The target is the bacillithiol system protein YtxJ from Luteitalea, or possibly one domain of it. The site is a patch of helices and adjoining loops, with an acidic stretch beside a less charged one. The binder is a nanobody of 113 residues.

Target sequence: MRVLTSLDALEAALASAASDPVLFFKHSETCGMSLQAHEEMRDLVADPEWPVPVYLVSVQASRPVSNAMAARFGVRHASPQVLLVRDGAVQWHTSHLAITVGAIHAAVNA

Starting binder sequence: QVQLQESGGGLVQAGGSLRLSCAASGNDISKYTMGWYRQAPGKEREFVAAISRRGSTGYADSVKGRFTISRDNAKNTVYLQMNSLKPEDTAVYYCASRFNKYWGQGTQVTVSS

Computed backbone of the complex, before any changes:
């Protein structure tokens, strides 16, 4: 997973997602559901055949980035939250205990 | 060498049920996400279902509520329970491992009206 800590990094990640999808994972280090979601995201990227980049955003350490994502995408903030972005638009998102490898596979293949 | 072998296909009337199996060898499926895909004549292969190593599942919208993916790691086998089958479910069904790197030979499912 690639960590985002600035608005410039967010814009660079979005530019790279023009024709190819990317995933953003927003998490909180103080939330138990974030630990479970983090394990799901680690499992997802542990397979070297997984082709979709995953960007990690700490809600606590990078709050301006987290806020900019909510505003830019028009998707209500949640923590933990996963967003699938293609062509600068959110195609799918989920949050909390719904963040699973199975759900992400379904969304990417949709 | 990884091999995936599907079985359990056949002819069934609309509204009927089938259970597909995918036996794996050369690959310990307990470590990987496994999936089912299908291909109807003249169409591209499409996603049906996935199950993660931890048991989380995802489904294509067209099969949600009707199909159930499951795994038996002790038998190194993945299943697809297909209920309330429709003619539009007619396809060759493929088992896949490691995000589409490994495929089986497929099993034909035909749903008659």
């Amino acid at each position: 997973m690639r960590v985002l800590t600035s608005l410039d990094a967010l814009e660079a990640a979005l530019a790279s997602a023009a024709s190819d999808p990317v995933l953003f994972f927003k998490h909180s280090e103080t939330c138990g559901m974030s630990l479970q979601a983090h394990e799901e995201m680690r499992d997802l990227v542990a397979d070297p055949e997984w082709p979709v980049p995953v960007y990690l955003v700490s809600v606590q350490a990078s709050r301006p980035v987290s806020n900019a994502m909510a505003a830019r995408f028009g998707v209500r903030h949640a923590s933990p939250q996963v967003l699938l972005v293609r062509d600068g638009a959110v195609q799918w998102h989920t949050s909390h205990l719904a963040i699973t490898v199975g759900a992400i596979h379904a969304a990417v293949n949709a | 060498q990884v091999q995936l072998q599907e079985s359990g296909g056949g002819l069934v009337q609309a509204g009927g049920s089938l259970r597909l199996s995918c036996a794996a060898s050369g690959n310990d499926i307990s470590k990987y996400t496994m999936g089912w895909y299908r291909q109807a004549p003249g169409k591209e292969r499409e996603f049906v279902a996935a199950i993660s190593r931890r048991g989380s599942t995802g489904y294509a919208d067209s099969v949600k509520g009707r199909f159930t993916i499951s795994r038996d790691n002790a038998k190194n086998t993945v299943y697809l329970q297909m209920n309330s089958l429709k003619p539009e479910d007619t396809a060759v069904y493929y088992c896949a491992s490691r995000f589409n790197k490994y495929w089986g030979q497929g099993t034909q499912v035909t749903v008659s009206s």

Numbering runs sequentially along each chain, not by an antibody scheme. All structures and changes in binding here are predicted, and none is measured. Each variant is compared with its parent sequence, the best design up to that point. Swapped residues belong to the binder, and the partners they contact belong to the target.

## Variant 1

Problem: G58 in CDR2 grazes the target's G102, A103 and A106, and K101 in CDR3 forms a salt bridge with E49. Is G58Y + K101N predicted to be favourable or unfavourable for binding?

Solution: Strongly unfavourable, and the parent stays. The complex cannot be modelled reliably. Tyrosine may crowd the target helix and asparagine gives up a charge pair, but their effects cannot be separated.

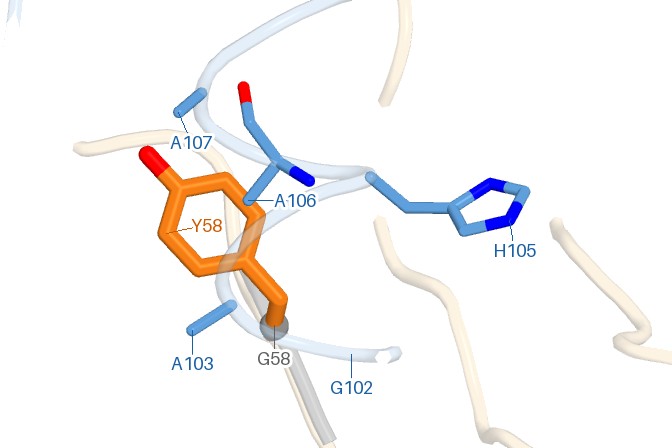
G58Y laid onto the parent's pose near target G102, A103 and A106, with the old side chain gray, the new one orange and target residues blue. In every panel, a dashed line is a polar contact in that particular model; a bond that most other predictions lack is treated as absent in the text.

## Variant 2

Problem: S52 in CDR2 rests against the target's V101. True or false: the S52G variant and its parent are expected to bind about equally?

Solution: False; the variant is predicted to bind better and becomes the parent. Glycine hardly reaches V101, but binder T33 now meets it, while R53 adds contact with D43 and R98 with P48. Binder F99 loses V108. Removing the side chain probably lets its neighbours settle closer.

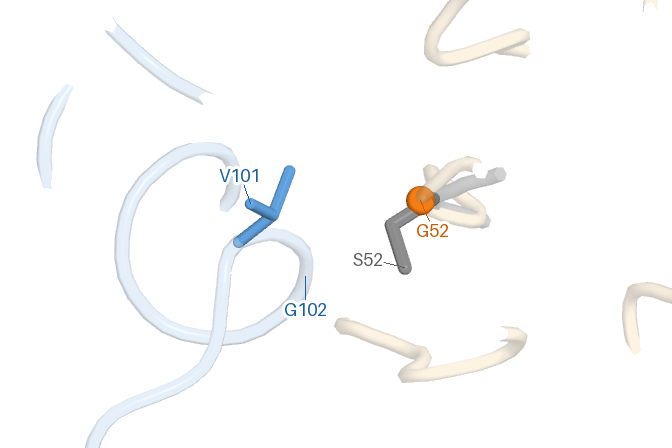
S52G beside target V101 and G102.

## Variant 3

Problem: T33 in CDR1 lies against the target's V101 and H105. R98 in CDR3 pairs with D47 and E49 and touches P48. Does T33L + R98K give better predicted affinity than the parent?

Solution: No, far poorer, so the parent stands. No dependable binding mode emerges. Leucine may be too bulky, or lysine may fail to span two acids as arginine's broad tip can.

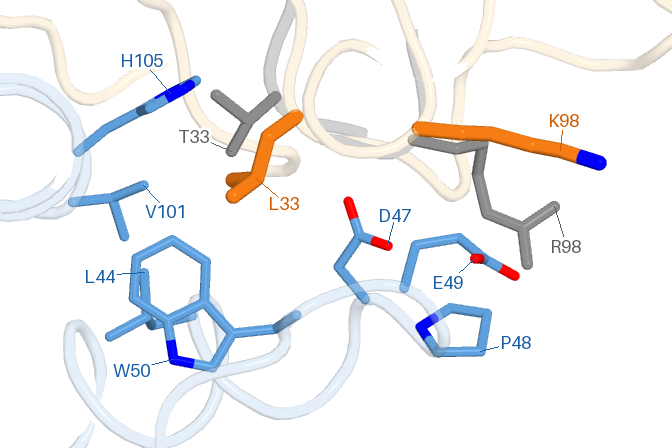
T33L + R98K with target D47, E49, V101 and H105.

## Variant 4

Problem: S56 in CDR2 touches the target's T100 and hydrogen-bonds to the backbone of V101 and G102. F99 in CDR3 sits against E49, W50 and P51. Does S56K + F99L improve the modelled fit?

Solution: No, predicted binding worsens greatly and both swaps are dropped. The binder's placement is uncertain. A long lysine close to the target backbone and the loss of an aromatic ring are both plausible causes.

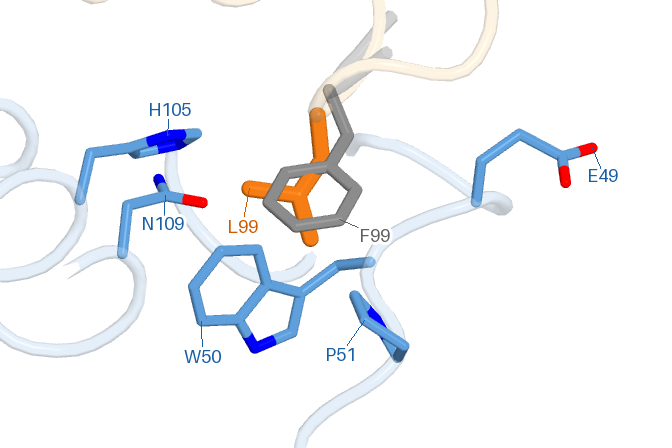
F99L near target E49, W50 and P51.

## Variant 5

Problem: Binder R98 forms salt bridges with the target's D47 and E49. Classify R98Y as affinity-enhancing, affinity-reducing or neutral in the prediction.

Solution: Affinity-reducing as modelled, so arginine stays. Tyrosine only brushes D47, and both salt bridges and the P48 contact disappear. This acidic loop seems to prefer a positive partner.

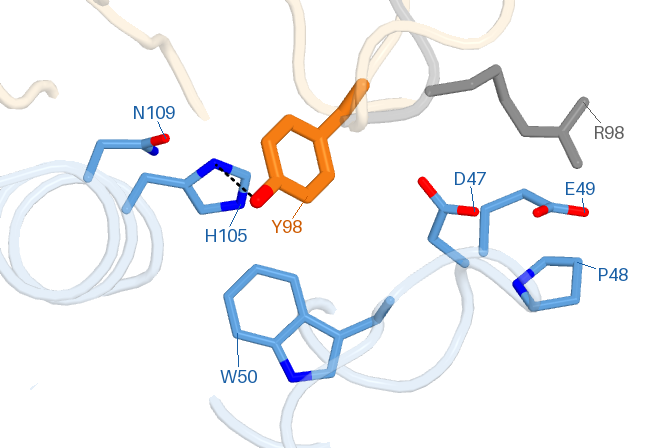
R98Y near target D47, P48 and E49.

## Variant 6

Problem: Binder G58 lightly contacts the target's G102, A103 and A106. State whether G58S is expected to be favourable or unfavourable for binding.

Solution: Very unfavourable in the prediction, and glycine is kept. Even this small addition leaves the docking unresolved. There may be no room for a side chain against the helix, which could also account for variant 1.

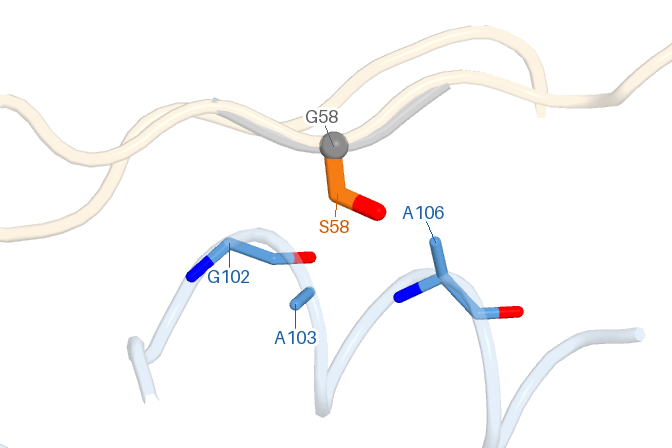
G58S laid onto the parent's pose beside target G102, A103 and A106.

## Variant 7

Problem: R53 in CDR2 leans on the target's D43, while S56 touches T100 and bonds to the backbone of V101 and G102. Claim: R53L + S56T leaves predicted binding about equal. True or false?

Solution: False; the variant is predicted to bind worse and is set aside. L53 still touches D43. T56 keeps T100 and hydrogen-bonds to E40, but loses the backbone bonds. Binder Y37 gains N109 and F47 gains H105, while R54 loses some contact with D43. The lost bonds or the lower positive charge may outweigh the gains.

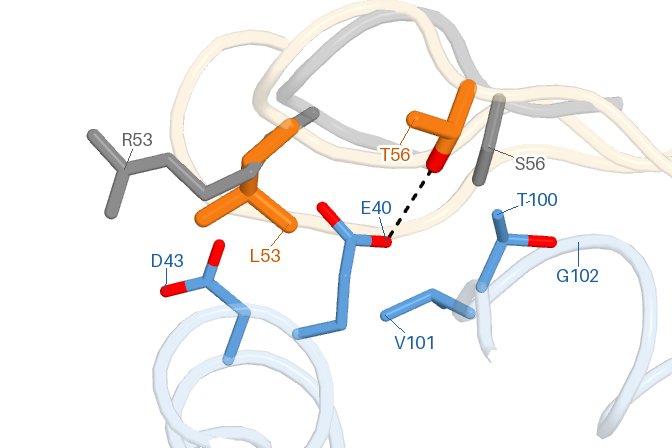
R53L + S56T with target E40, D43, T100, V101 and G102.

## Variant 8

Problem: Binder S56 bonds to the target backbone beside T100, and F99 lies against E49, W50 and P51. Does S56G + F99Y give better computed affinity than the parent?

Solution: Yes, better predicted affinity, and both swaps carry forward. Y99 keeps the ring's contacts, adds H105 and hydrogen-bonds to N109. G56 just skims T100 and G102, while the backbone of binder T57 gains a hydrogen bond to T100. Binder F47 also reaches H105, and R54 rests against E39. The new hydroxyl, a closer CDR2 or both could be responsible.

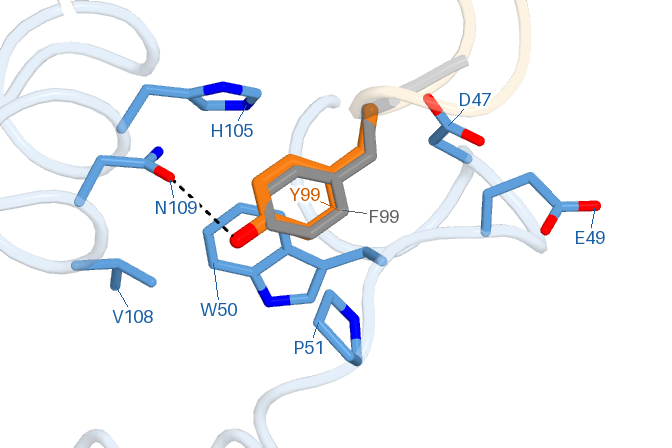
F99Y among target E49, W50, P51, H105 and N109.

## Variant 9

Problem: Binder G58 sits just off the target's G102, A103 and A106. Y99 contacts E49, W50, P51 and H105 and bonds to N109. Does G58L + Y99N improve complementarity in the model?

Solution: No, predicted binding is much worse and the parent remains. No trustworthy complex forms. Leucine probably crowds a spot that does not tolerate serine, and asparagine would cover less surface than tyrosine.

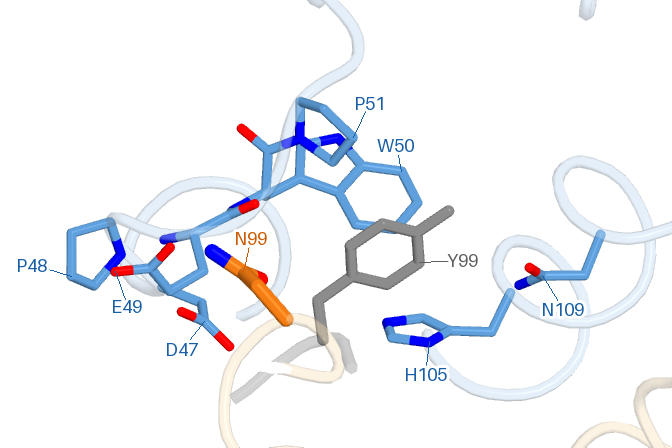
Y99N laid onto the parent's pose near target W50, P51, H105 and N109.

## Variant 10

Problem: The same binder residues change, G58 by the target helix and Y99 by E49 and W50. Is G58L + Y99D predicted to enhance affinity, reduce it or be neutral?

Solution: It sharply reduces predicted affinity and is discarded. Again the pose is unreliable. Aspartate would bring negative charge to an acidic loop, but G58L alone might explain both this result and the previous one.

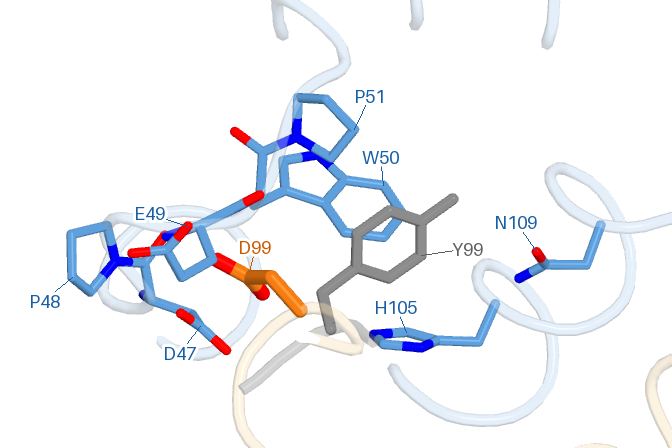
Y99D laid onto the parent's pose near target D47, E49 and W50.

## Variant 11

Problem: In CDR2, G52 makes slight contact with the target's V101, as Y59 does with A106. Is G52E + Y59A favourable or unfavourable for modelled binding?

Solution: Highly unfavourable, so the parent is unchanged. The model finds no convincing placement. Glutamate refills the space cleared by S52G and adds an acid near an acidic surface, though losing Y59 may also unsettle the binder.

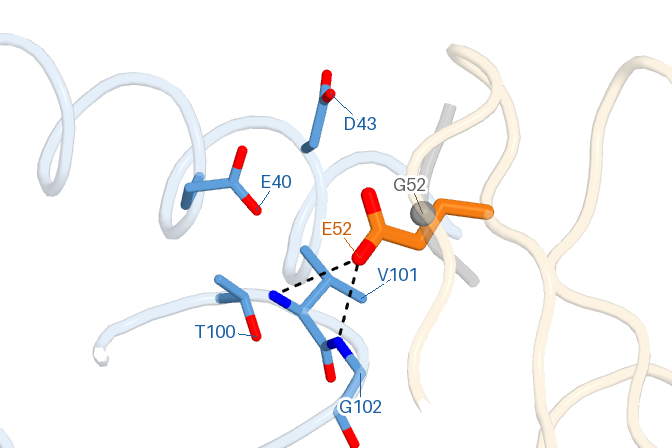
G52E near target E40, D43 and V101.

## Variant 12

Problem: Binder R98 pairs with the target's D47 and touches P48, and Y99 spans E49, W50, P51, H105 and N109. True or false: R98G + Y99I should bind about as well as the parent?

Solution: False; it is predicted to bind far worse and is not kept. G98 scarcely meets D47. I99 retains E49, W50 and H105 and makes a backbone hydrogen bond to D47, but loses P51 and N109. Binder K101 loses its salt bridge to E49, and T57 its bond to T100. CDR3 appears to lose both charge pairing and reach.

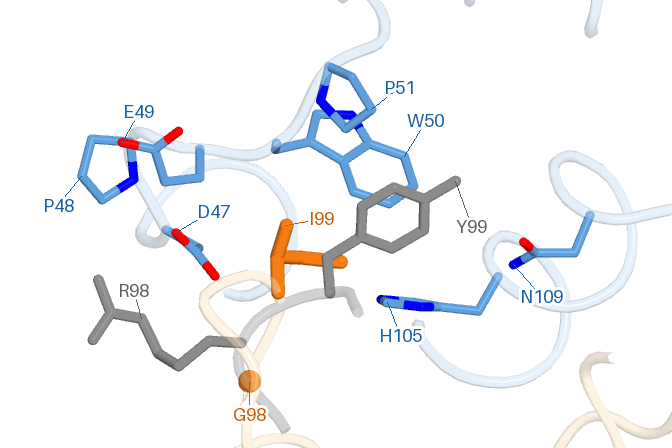
R98G + Y99I with target D47, E49, W50, P51 and H105.

## Variant 13

Problem: Binder G56 skims the target's T100 and G102, and R98 forms a salt bridge with D47. Does G56N + R98I raise predicted affinity above the parent's?

Solution: No, it is expected to be far poorer, and the parent holds. The binding geometry is uncertain. Isoleucine cannot pair with an acid, echoing R98Y, and asparagine may obstruct CDR2's approach.

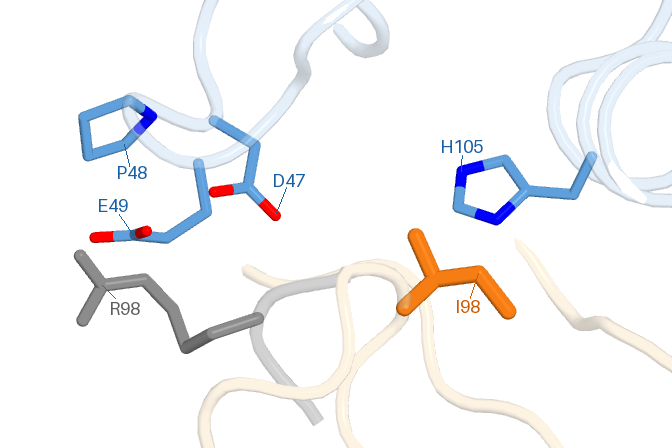
R98I laid onto the parent's pose near target D47, P48 and E49.

## Variant 14

Problem: Binder G56 lies near the target's T100 and G102, and the backbone of T57 hydrogen-bonds to T100 and A103. Does G56D + T57S improve the modelled interface?

Solution: No, predicted binding worsens considerably and neither swap is adopted. D56 touches T100 and bonds to the G102 backbone, but sits close to the like-charged E40. S57 loses both hydrogen bonds. A new salt bridge from binder R54 to E40 apparently cannot make up for this.

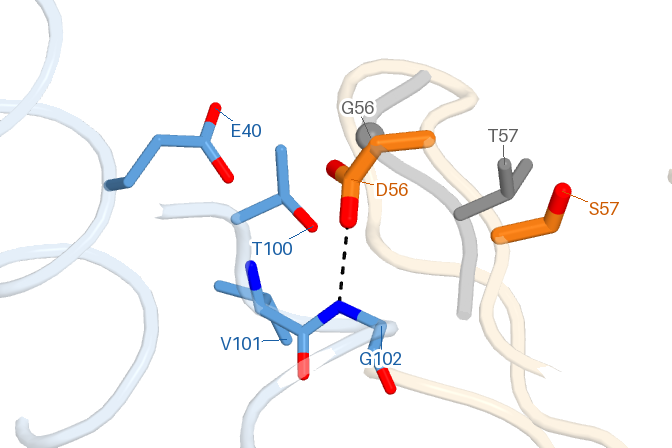
G56D + T57S with target E40, T100, V101 and G102.

## Variant 15

Problem: A50 in CDR2 rests on the target's H105, and T57 bonds through its backbone to T100 and A103. Classify the predicted effect of A50Y + T57S as affinity-enhancing, affinity-reducing or neutral.

Solution: Strongly affinity-reducing as computed, so the parent continues. The binder cannot be placed with confidence. Tyrosine is probably too large where alanine already meets H105, although T57S may contribute.

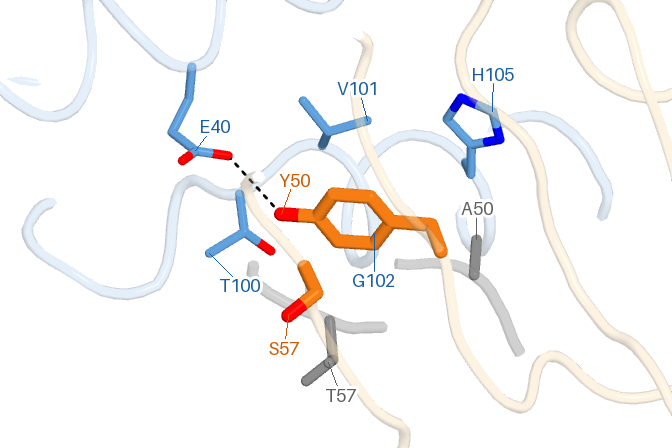
A50Y + T57S near target T100, G102 and H105.

## Variant 16

Problem: R54 in CDR2 lies along the target's E39 and forms a salt bridge with D43. State whether R54P is favourable or unfavourable for predicted binding.

Solution: Unfavourable, and arginine remains. Proline touches E40 and D43 but cannot form the salt bridge. Binder R53 gains a backbone bond to D43, while T57 loses its bond to A103 and R98 its contact with P48. Lost charge and a stiffer loop are the likely costs.

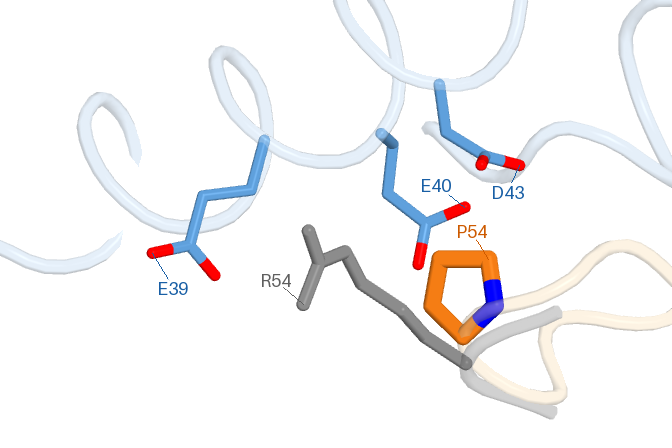
R54P beside target E39, E40 and D43.

## Variant 17

Problem: Binder T33 contacts the target's V101 and H105, and N100 in CDR3 only just reaches N109. Claim: the T33N + N100R variant and its parent are predicted to bind about equally. True or false?

Solution: False; the variant has better predicted binding and becomes the parent. N33 gives up H105, keeps V101 and hydrogen-bonds to the D43 backbone. R100 hydrogen-bonds to N109. Each swap adds a polar link, so either or both may supply the gain.

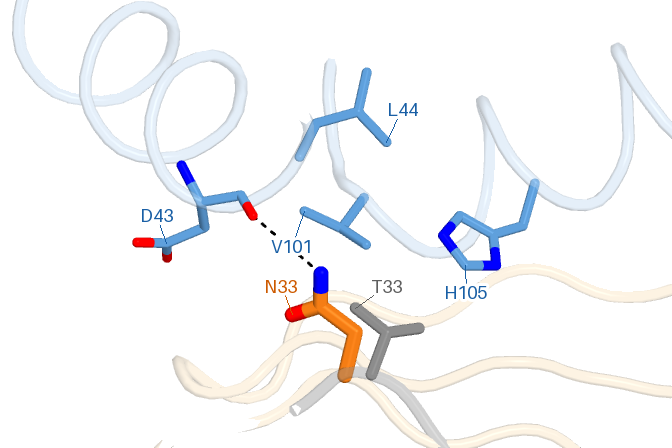
T33N among target D43, L44, V101 and H105.

## Variant 18

Problem: In this parent, binder G56 makes a backbone-to-backbone hydrogen bond with the target's G102. Does G56Q give better predicted affinity?

Solution: No, poorer predicted affinity, and glycine stays. Glutamine touches E40 and T100, but the G102 bond is gone. Its side chain probably holds the two backbones apart.

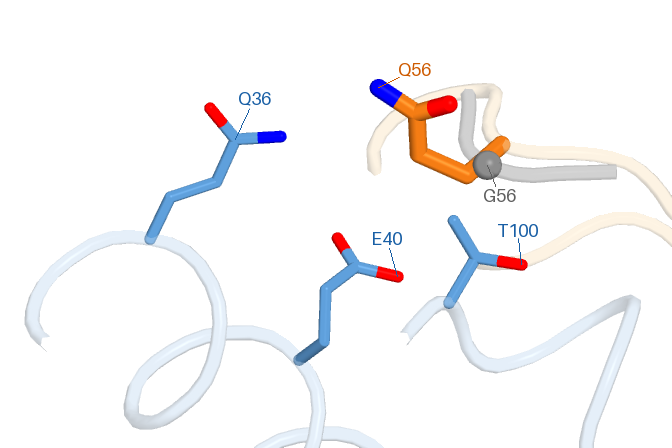
G56Q near target Q36, E40 and T100.

## Variant 19

Problem: Binder G56 again starts with its backbone bonded to the target's G102. Does G56D improve complementarity in the model?

Solution: No, predicted binding worsens greatly and the parent is retained. D56 touches T100 and bonds to the backbone of V101 and G102, but it lies near E40, and binder T57 loses its bond to T100. Charge repulsion likely explains why it fares worse than glutamine, and this swap alone could account for variant 14.

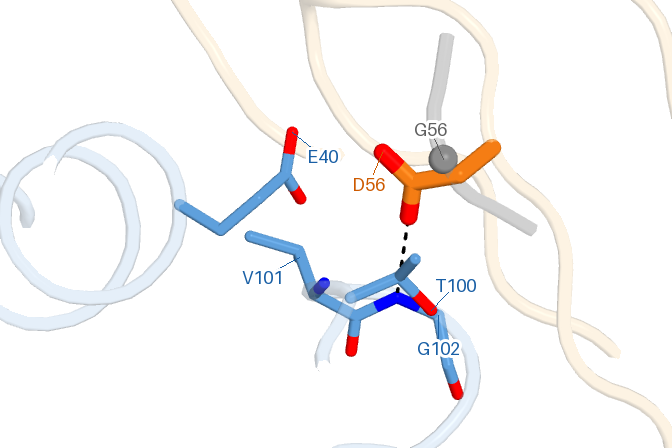
G56D with target E40, T100, V101 and G102.

## What the target favours

The best design is variant 17, which carries T33N + S52G + S56G + F99Y + N100R. It is predicted to bind far better than the starting nanobody, with a confidently modelled interface.

Final binder sequence: QVQLQESGGGLVQAGGSLRLSCAASGNDISKYNMGWYRQAPGKEREFVAAIGRRGGTGYADSVKGRFTISRDNAKNTVYLQMNSLKPEDTAVYYCASRYRKYWGQGTQVTVSS

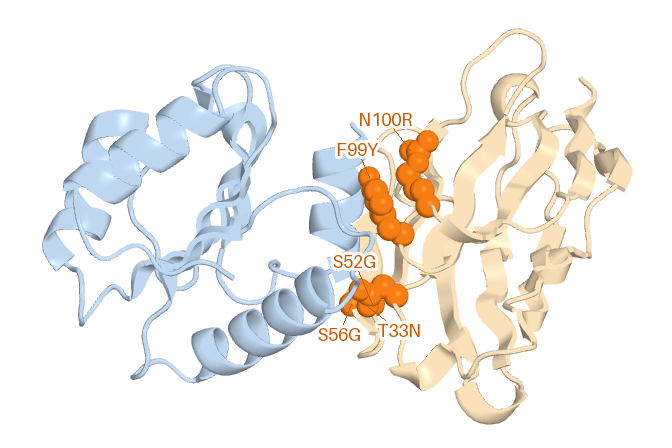
The final complex, with the target pale blue, the binder pale orange and the side chains that differ from the start as orange spheres.

The predictions favour positive side chains facing the target's acids. Binder R53 and R54 engage D43, with R54 also reaching E39, while R98 pairs with D47 and E49 and K101 with E49. Single swaps support arginine at 54 and 98 most directly.

Against the target stretch from T100 to A106, they favour a compact CDR2. Glycines at binder positions 52, 56 and 58 appear to allow a close approach, with backbone hydrogen bonds from G56 and T57. Binder A50 meets H105, and framework F47 covers H105, A106 and N109.

Binder position 99 seems to suit an aromatic ring against the target's W50, P51 and H105, with tyrosine also bonding to N109. Binder N33 and R100 add hydrogen bonds to the D43 backbone and N109. These three residues all arrive in paired swaps, so their individual value is uncertain.

The predictions argue against any side chain at binder position 58, added bulk at 56 and probably at 50 and 52, an acid near the target's E40, and uncharged replacements for the arginines at 54 and 98.